Student: The target is a GIY-YIG domain-containing protein from a viral metagenome: MVCSKCKQPGHNVTSCNMVSPMTEPTYVPPEKKENTYYCYFLGQHNNWNGQTYNGYTTNLKRRLRQHNGEIKGGAWATTAKDNGSWSFIAVLTSSSWQSISRAMACEWNCRYPTRKKPRPKIYAGSEGRINSLSEIFTHIKDDVRLYIHPEFYDQSVNLNLPSHVTLCTNLDELSNK

The starting antibody Fv, numbered sequentially along each chain, is: VH: EVQLVQSGAEVKKPGASVKVSCKASGYTFYNYYMYWVRQAPGQGLEWIGEILLFILLKNFNEKFKSRATLTVDTSTSTAYLELSSLRSEDTAVYYCARLSLEYYWGQGTLVTVSS VL: DIQMTQSPSSLSASVGDRVTITCKASQNVDDVFAWFQQKPGKAPKGLIRSADILLSGVPSRFSGSGSGTDFTLTISSLQPEDFATYYCQQDNDDWVTFGQGTKVEIK

Here is the predicted structure of the unmutated complex.
């Protein structure tokens, strides 16, 4: 029998759930679920030379399904194309990204590798977007894990990646998580 | 034509492990999620987990998270489910599936766990 | 976890009947929702994705409707090959759940 603000006997049950010290044991609320933030690049697996896209998300599966028109919420540019043609060609993540603002800053630098509009034509298409990573990482200083689609793995070994970027190309490295 | 072909039936004792394979053909294997689902005799479908093959991103049903391992071998286009610490209630048909845009299921693998 | 409850658990119907199966989610799953058919001794087969999109090779007598929490599978004129168990499925929030199944039997 405890107070609504959790201090006195005779209070309602809701308040008791929030009370600190009276007769109840210390209640530790569940920790909030942490989000992992991703920046990603899309190419079209039926035409790697075609349009590309880059974005950010906390859920890679949902986002890919949205882009491919499998569920609602895809970007207008991607959903106006052939359904089912989009594939991730690169994914970036960092344990230092603890807020959406860090992912958004990364996504902007991915969109504009030179930090100027427009994106150079040499960075067009899936191959061009992969090549742009070298310049992108001159601006992004976070410790980043970089995942590359197998189609572009041989190309990725020629990138000039700084020491704070870990190239993750062994598909089995994540199997035990 | 898309096909998912699974390994043959297994009989195991409690406490053992089983590894079920699922070989894919007819599509670009690493562009899609692979789902693992089981069905106990006379029961409904139960999701075990899934893996996005390109970056090995995994989601698990919490019930299986400590005992299930999902892996892939891209050179053979084969996905694997390993389930450890088997119990009699793990007796089921285990399916792999691609459930993206068009839907494909493996033929199923019966795993029997008995003392 | 998101719970999926199908109704009815079983039904008997004649060839040519209109059959309706419902599925209720315990929370909003948007349209990330599918229907499957399973015959004894066979793997499931997809019928409907995204609540109302017919998968390739599925006869037009099958249709799906709904969004959010309430979903319906309709077979407009039941055929002999439609006697099976039907499952609903949601895949919305990194957690996949199937309904318990609805067995459709010949009367």
């Amino acid at each position: 029998m405890v107070c609504s603000k959790c201090k006195q006997p005779g209070h309602n049950v809701t308040s008791c759930n929030m009370v600190s010290p009276m007769t109840e044991p210390t209640y530790v609320p569940p920790e909030k679920k942490e989000n992992t933030y991703y920046c990603y690049f899309l190419g079209q697996h039926n035409n790697w030379n075609g349009q590309t896209y880059n974005g950010y998300t906390t859920n890679l599966k949902r986002r890919l399904r949205q882009h491919n028109g499998e569920i609602k919420g895809g970007a207008w540019a991607t959903t106006a194309k052939d359904n089912g043609s989009w594939s991730f060609i690169a994914v970036l993540t960092s344990s230092s990204w603890q807020s959406i603002s860090r992912a958004m800053a990364c996504e902007w630098n991915c969109r504009y590798p030179t930090r100027k509009k427009p994106r150079p034509k040499i960075y067009a298409g899936s191959e061009g977007r992969i090549n742009s990573l070298s310049e992108i990482f001159t601006h992004i200083k976070d410790d980043v894990r970089l995942y590359i689609h197998p189609e572009f793995y041989d190309q990725s070994v020629n990138l000039n990646l700084p020491s704070h970027v870990t190239l993750c190309t062994n598909l089995d490295e994540l199997s035990n998580k | 034509e898309v096909q998912l072909v699974q390994s043959g039936a297994e009989v195991k004792k409690p406490g053992a492990s089983v590894k079920v394979s699922c070989k894919a053909s007819g599509y670009t294997f690493y562009n899609y999620y692979m789902y693992w689902v089981r069905q106990a005799p006379g029961q409904g479908l139960e999701w075990i987990g899934e893996i996005l093959l390109f970056i090995l991103l995994k989601n698990f049903n919490e019930k299986f998270k400590s005992r299930a391992t999902l892996t892939v071998d891209t050179s053979t286009s084969t996905a694997y489910l390993e389930l450890s610490s088997l119990r009699s209630e793990d007796t089921a048909v285990y399916y792999c599936a691609r459930l993206s845009l068009e839907y494909y299921w493996g033929q199923g693998t019966l795993v029997t766990v008995s003392s | 976890d998101i719970q999926m409850t199908q109704s009815p658990s079983s039904l008997s119907a004649s060839v040519g009947d209109r059959v309706t199966i419902t599925c209720k989610a315990s929370q909003n799953v948007d349209d990330v929702f599918a229907w499957f058919q399973q015959k004894p001794g066979k793997a499931p087969k997809g019928l409907i994705r995204s609540a109302d999109i017919l998968l390739s090779g599925v006869p037009s007598r099958f249709s799906g409707s709904g969004s959010g929490t309430d979903f319906t599978l309709t077979i407009s004129s039941l055929q002999p090959e439609d006697f099976a168990t039907y499952y609903c499925q949601q895949d919305n929030d990194d957690w996949v759940t199937f309904g318990q199944g609805t067995k459709v039997e010949i009367k």

Tutor: All structures and binding outcomes here come from computation rather than experiment.

Student: What happens with heavy L57S and light D94E?

Tutor: This candidate underperforms the starting design in silico, so the start remains our baseline. Heavy L57 rests against target L60 and light D94 hydrogen-bonds to target N59, whereas neither replacement holds a steady contact. The pose also shifts. Either loss could be responsible.

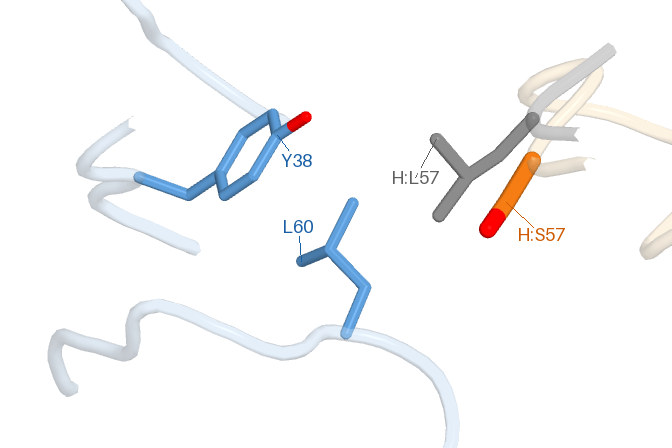
Heavy L57S is shown with target Y38 and L60, with the old side chain gray, the new one orange and target residues blue. Each close-up shows one of several predicted models, with close polar atoms joined by dashes; the description keeps to bonds found in a majority of the models.

Student: What about heavy L56G?

Tutor: It is predicted to be tolerated, leaving the baseline unchanged. This CDR-H2 leucine lies against target L171, D172 and L174, which glycine only grazes. Light D94 also loses its bond to target N59, so these contacts seem dispensable here.

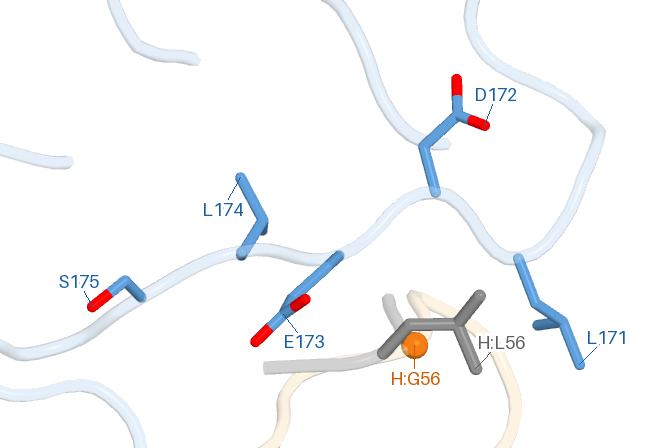
Heavy L56G is shown with target L171, D172 and L174.

Student: And heavy Y35D with heavy L101S?

Tutor: The candidate performs about like the baseline in silico and is not kept. Aspartate loses heavy Y35's hydrogen bond to target K61. Serine gives up leucine's packing against target E70 and G84 but retains the backbone hydrogen bond to E70, which needs no particular side chain.

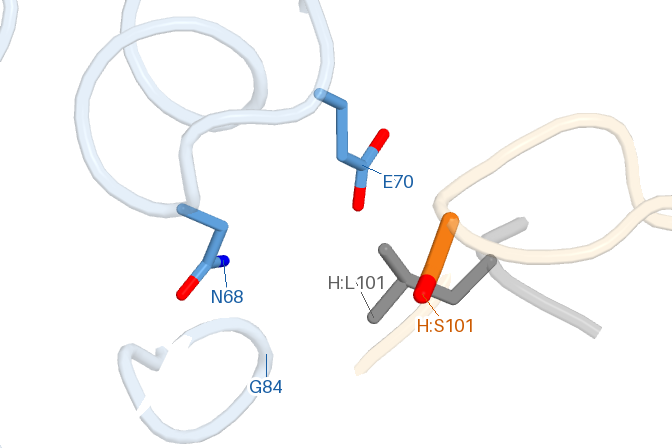
Heavy L101S appears with target N68, E70 and G84.

Student: How do heavy L56R and light D91W fare?

Tutor: They are predicted to be severely damaging and are dropped. In the baseline, light D91 in CDR-L3 forms salt bridges with target K61 and R65. Tryptophan removes that negative charge and adds bulk, while arginine replaces a leucine beside target L171 and L174. The candidate cannot be placed reliably on the target, so blaming the lost salt bridges is only an inference.

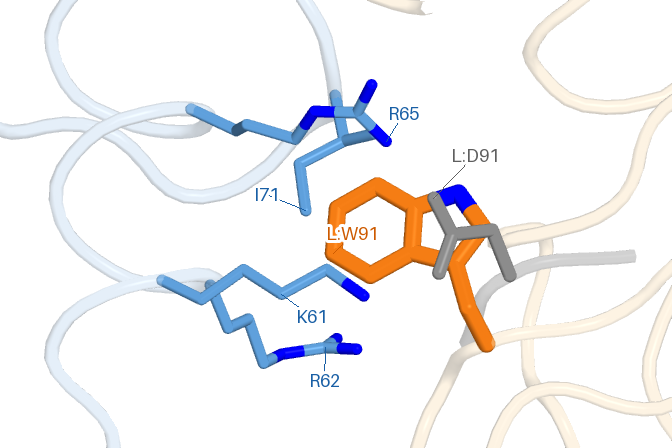
Light D91W is shown with target K61, R62, R65 and I71.

Student: What comes of heavy L53P with light D94N?

Tutor: This candidate is a better predicted binder and becomes the baseline. The contacts do not explain why: proline, like leucine, only brushes target L171, and asparagine keeps the hydrogen bond to target N59. Heavy L101 even loses its backbone bond to target E70. Proline may restrain CDR-H2, but neither edit is tested alone.

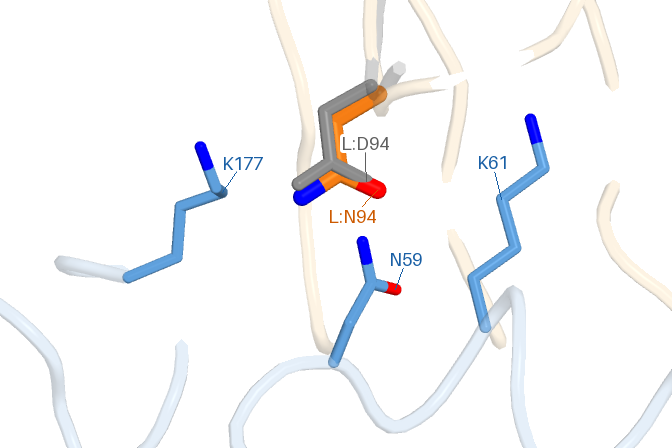
Light D94N appears with target N59, K61 and K177.

Student: How about heavy L57F and light N92W?

Tutor: Together they give a poorer predicted binder, so the baseline stands. Tryptophan makes fuller contact with target R62 than asparagine does, but phenylalanine loses leucine's contact with target L60 and scarcely reaches S175. Heavy L52 also leaves target F88, and light N94 loses its bond to target N59. The larger rings may disturb the surrounding fit.

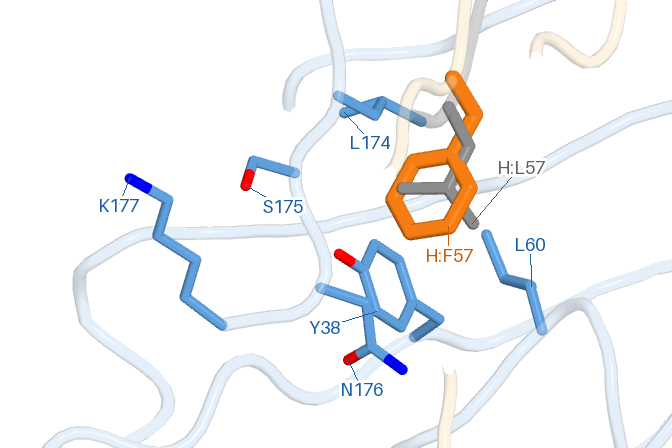
Heavy L57F is shown with target Y38, L60, L174 and S175.

Student: What does heavy S100R do?

Tutor: It underperforms by a wide margin in silico and is discarded. This CDR-H3 serine hydrogen-bonds to target E70, so arginine might look like a natural salt-bridge partner. Yet no dependable binding arrangement emerges. A plausible reason is that the site lacks room for a long side chain, however suitable its charge.

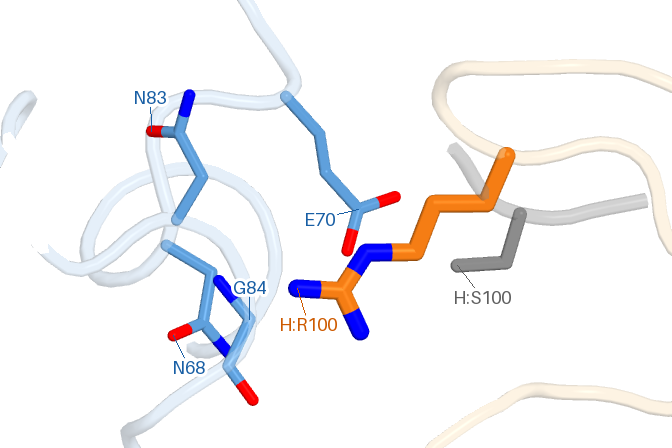
Heavy S100R appears with target N68, E70, N83 and G84.

Student: And heavy L52Y with heavy L101F?

Tutor: The pair is predicted to be tolerated but is not carried forward. Tyrosine sits against target F88 as leucine does, and phenylalanine adds target N68 to the contacts with E70 and G84. Heavy Y35 gains a hydrogen bond to target R65, while light N94 loses its own to target N59. These changes may offset one another.

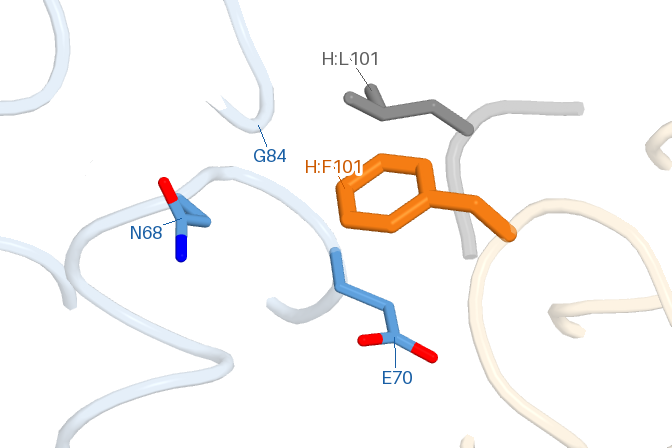
Heavy L101F is shown with target N68, E70 and G84.

Student: What happens with heavy L99I and light D91E?

Tutor: The result is a much poorer predicted binder, and neither edit is kept. Glutamate preserves the salt bridges to target K61 and R65 but loses the backbone hydrogen bond to R65, and heavy L52 comes away from target F88. Heavy position 99 hardly meets the target with either residue. Perhaps the acid's length matters as well as its charge, though isoleucine's branching could instead disturb CDR-H3.

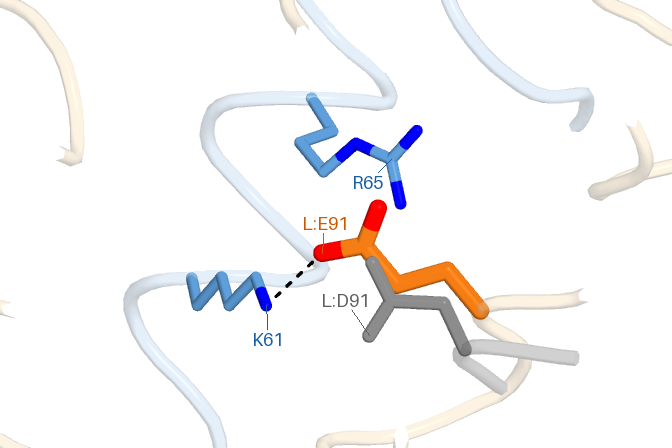
Light D91E appears with target K61 and R65.

Student: How do heavy Y33F and heavy S100G fare?

Tutor: The candidate outperforms the baseline in silico and replaces it. Phenylalanine lies against target K61 just as tyrosine does, while glycine gives up serine's hydrogen bond to target E70. Elsewhere, heavy N31 gains contact with target H45, heavy L101 with target N83, and light D93 with target N59. Trimming these side chains may let the loops settle differently, but the credit belongs to the pair.

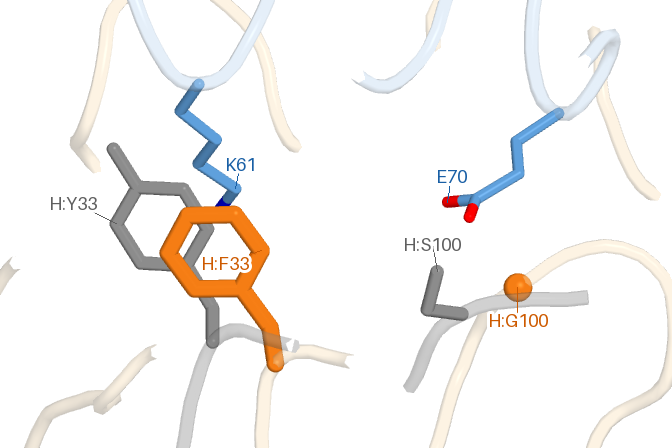
Heavy Y33F and S100G are shown with target K61 and E70.

Student: What about heavy I55P?

Tutor: It is predicted to be strongly advantageous and joins the baseline. Isoleucine touches target F88 and L171, whereas proline nestles against F88, V91 and L174. Neighboring heavy F54 gains target I89 and Y147, and heavy Y30 reaches target N170, although heavy L57 leaves target L60 and light D31 loses a salt bridge to target K72. Proline probably shapes CDR-H2 to fit this hydrophobic surface.

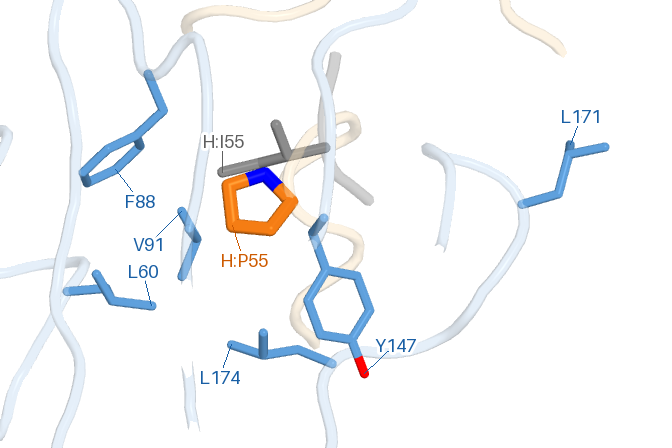
Heavy I55P appears with target F88, V91, L171 and L174.

Student: What does heavy L101S do on its own?

Tutor: It makes no appreciable difference in silico, so leucine stays. Packing against target E70 and N83 gives way to glancing contact with N68 and E70, and light D31 regains its salt bridge to target K72. Together with the earlier serine and phenylalanine candidates, this suggests a permissive position.

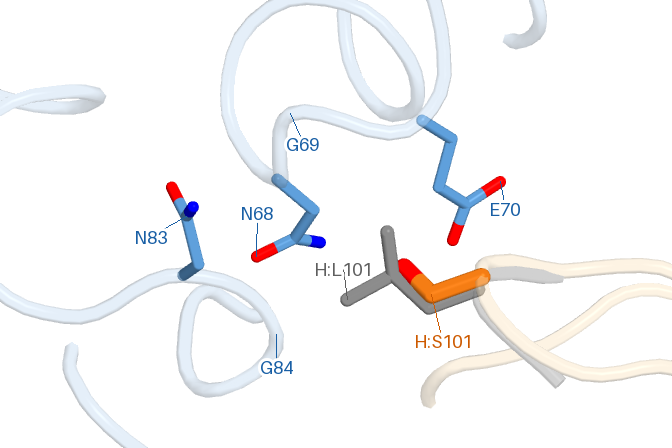
Heavy L101S is shown with target N68, E70 and N83.

Student: And heavy F54I with heavy L99R?

Tutor: This candidate greatly underperforms in silico and is set aside. Heavy F54 spans target F88, I89, Y147, I148, H149, P150 and N170, of which isoleucine retains only H149 and P150. Arginine forms a salt bridge with target E70 but brings positive charge close to target K61 and R65, and the antibody shifts position. Lost packing and charge repulsion could both contribute.

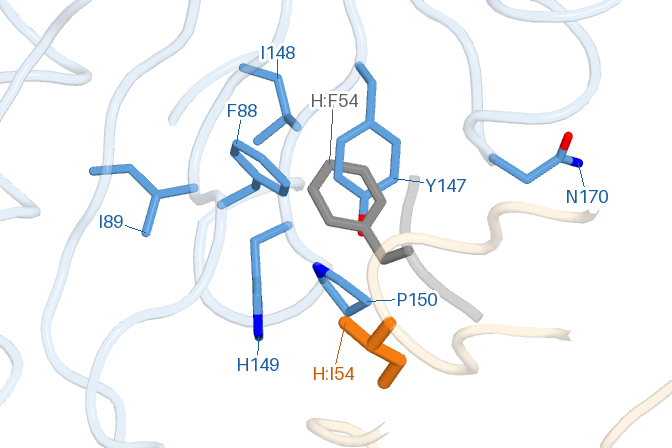
Heavy F54I appears with target F88, Y147, H149 and P150.

Student: How about heavy T28S?

Tutor: It is predicted to be tolerated, and the baseline keeps threonine. Serine still touches target H45 but loses the hydrogen bond to it, suggesting that this CDR-H1 bond contributes little.

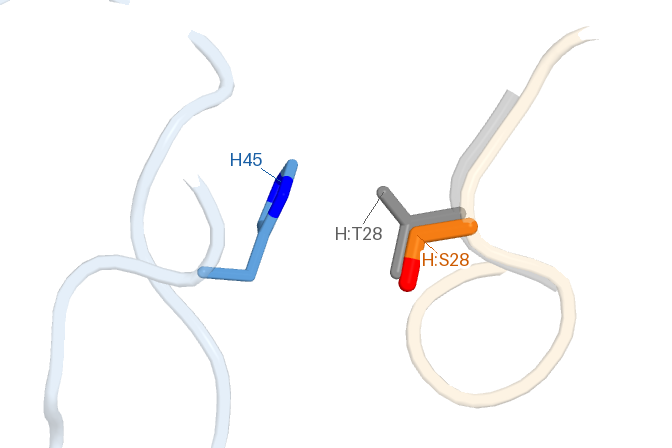
Heavy T28S is shown with target H45.

Student: What comes of heavy P55I with heavy L57I?

Tutor: They make a far poorer predicted binder and are not adopted. Heavy position 55 trades target F88, V91 and L174 for H149 and L171, while heavy position 57 moves from target L174 to L60 and L171. Heavy Y30 loses target P150 and N170, and heavy N31 loses its packing against target S87. This fits the earlier benefit of proline, although heavy L57I may share the blame.

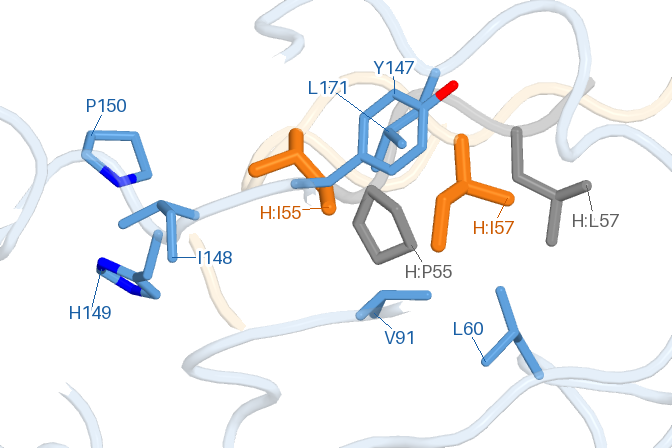
Heavy P55I and L57I appear with target L60, V91, H149 and L171.

Student: Which design is best overall?

Tutor: The one carrying heavy Y33F, L53P, I55P and S100G with light D94N. It is a far better predicted binder than the start, with a confidently modelled interface: VH: EVQLVQSGAEVKKPGASVKVSCKASGYTFYNYFMYWVRQAPGQGLEWIGEILPFPLLKNFNEKFKSRATLTVDTSTSTAYLELSSLRSEDTAVYYCARLGLEYYWGQGTLVTVSS VL: DIQMTQSPSSLSASVGDRVTITCKASQNVDDVFAWFQQKPGKAPKGLIRSADILLSGVPSRFSGSGSGTDFTLTISSLQPEDFATYYCQQDNDNWVTFGQGTKVEIK

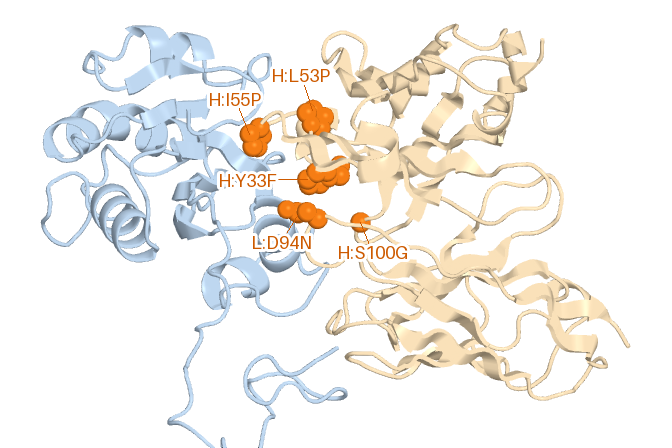
The final complex shows the target in pale blue and the binder in pale orange, with side chains that differ from the start as orange spheres.

Student: So what does this target want from a binder?

Tutor: The predictions favor a hydrophobic CDR-H2 against the target surface around F88, V91 and Y147 to P150. Proline at heavy 55 has the clearest support, and the aromatic ring of heavy F54 supplies broad packing beside it.

They also favor acidic partners for the target's basic helix: light D91 pairs with target K61 and R65, and heavy E50 with target K61. Near target E70, heavy position 100 appears to need a small residue. Heavy G100 with F33, and heavy P53 with light N94, are supported only as pairs. Heavy positions 28, 56 and 101 tolerate smaller side chains.

The predictions argue against arginine at heavy 100. Less certainly, because those edits come in pairs, they discourage shrinking heavy F54, replacing heavy L57 or L99, and lengthening or neutralizing light D91. Any charge aimed at target E70 should be weighed against the available room and the nearby target K61 and R65.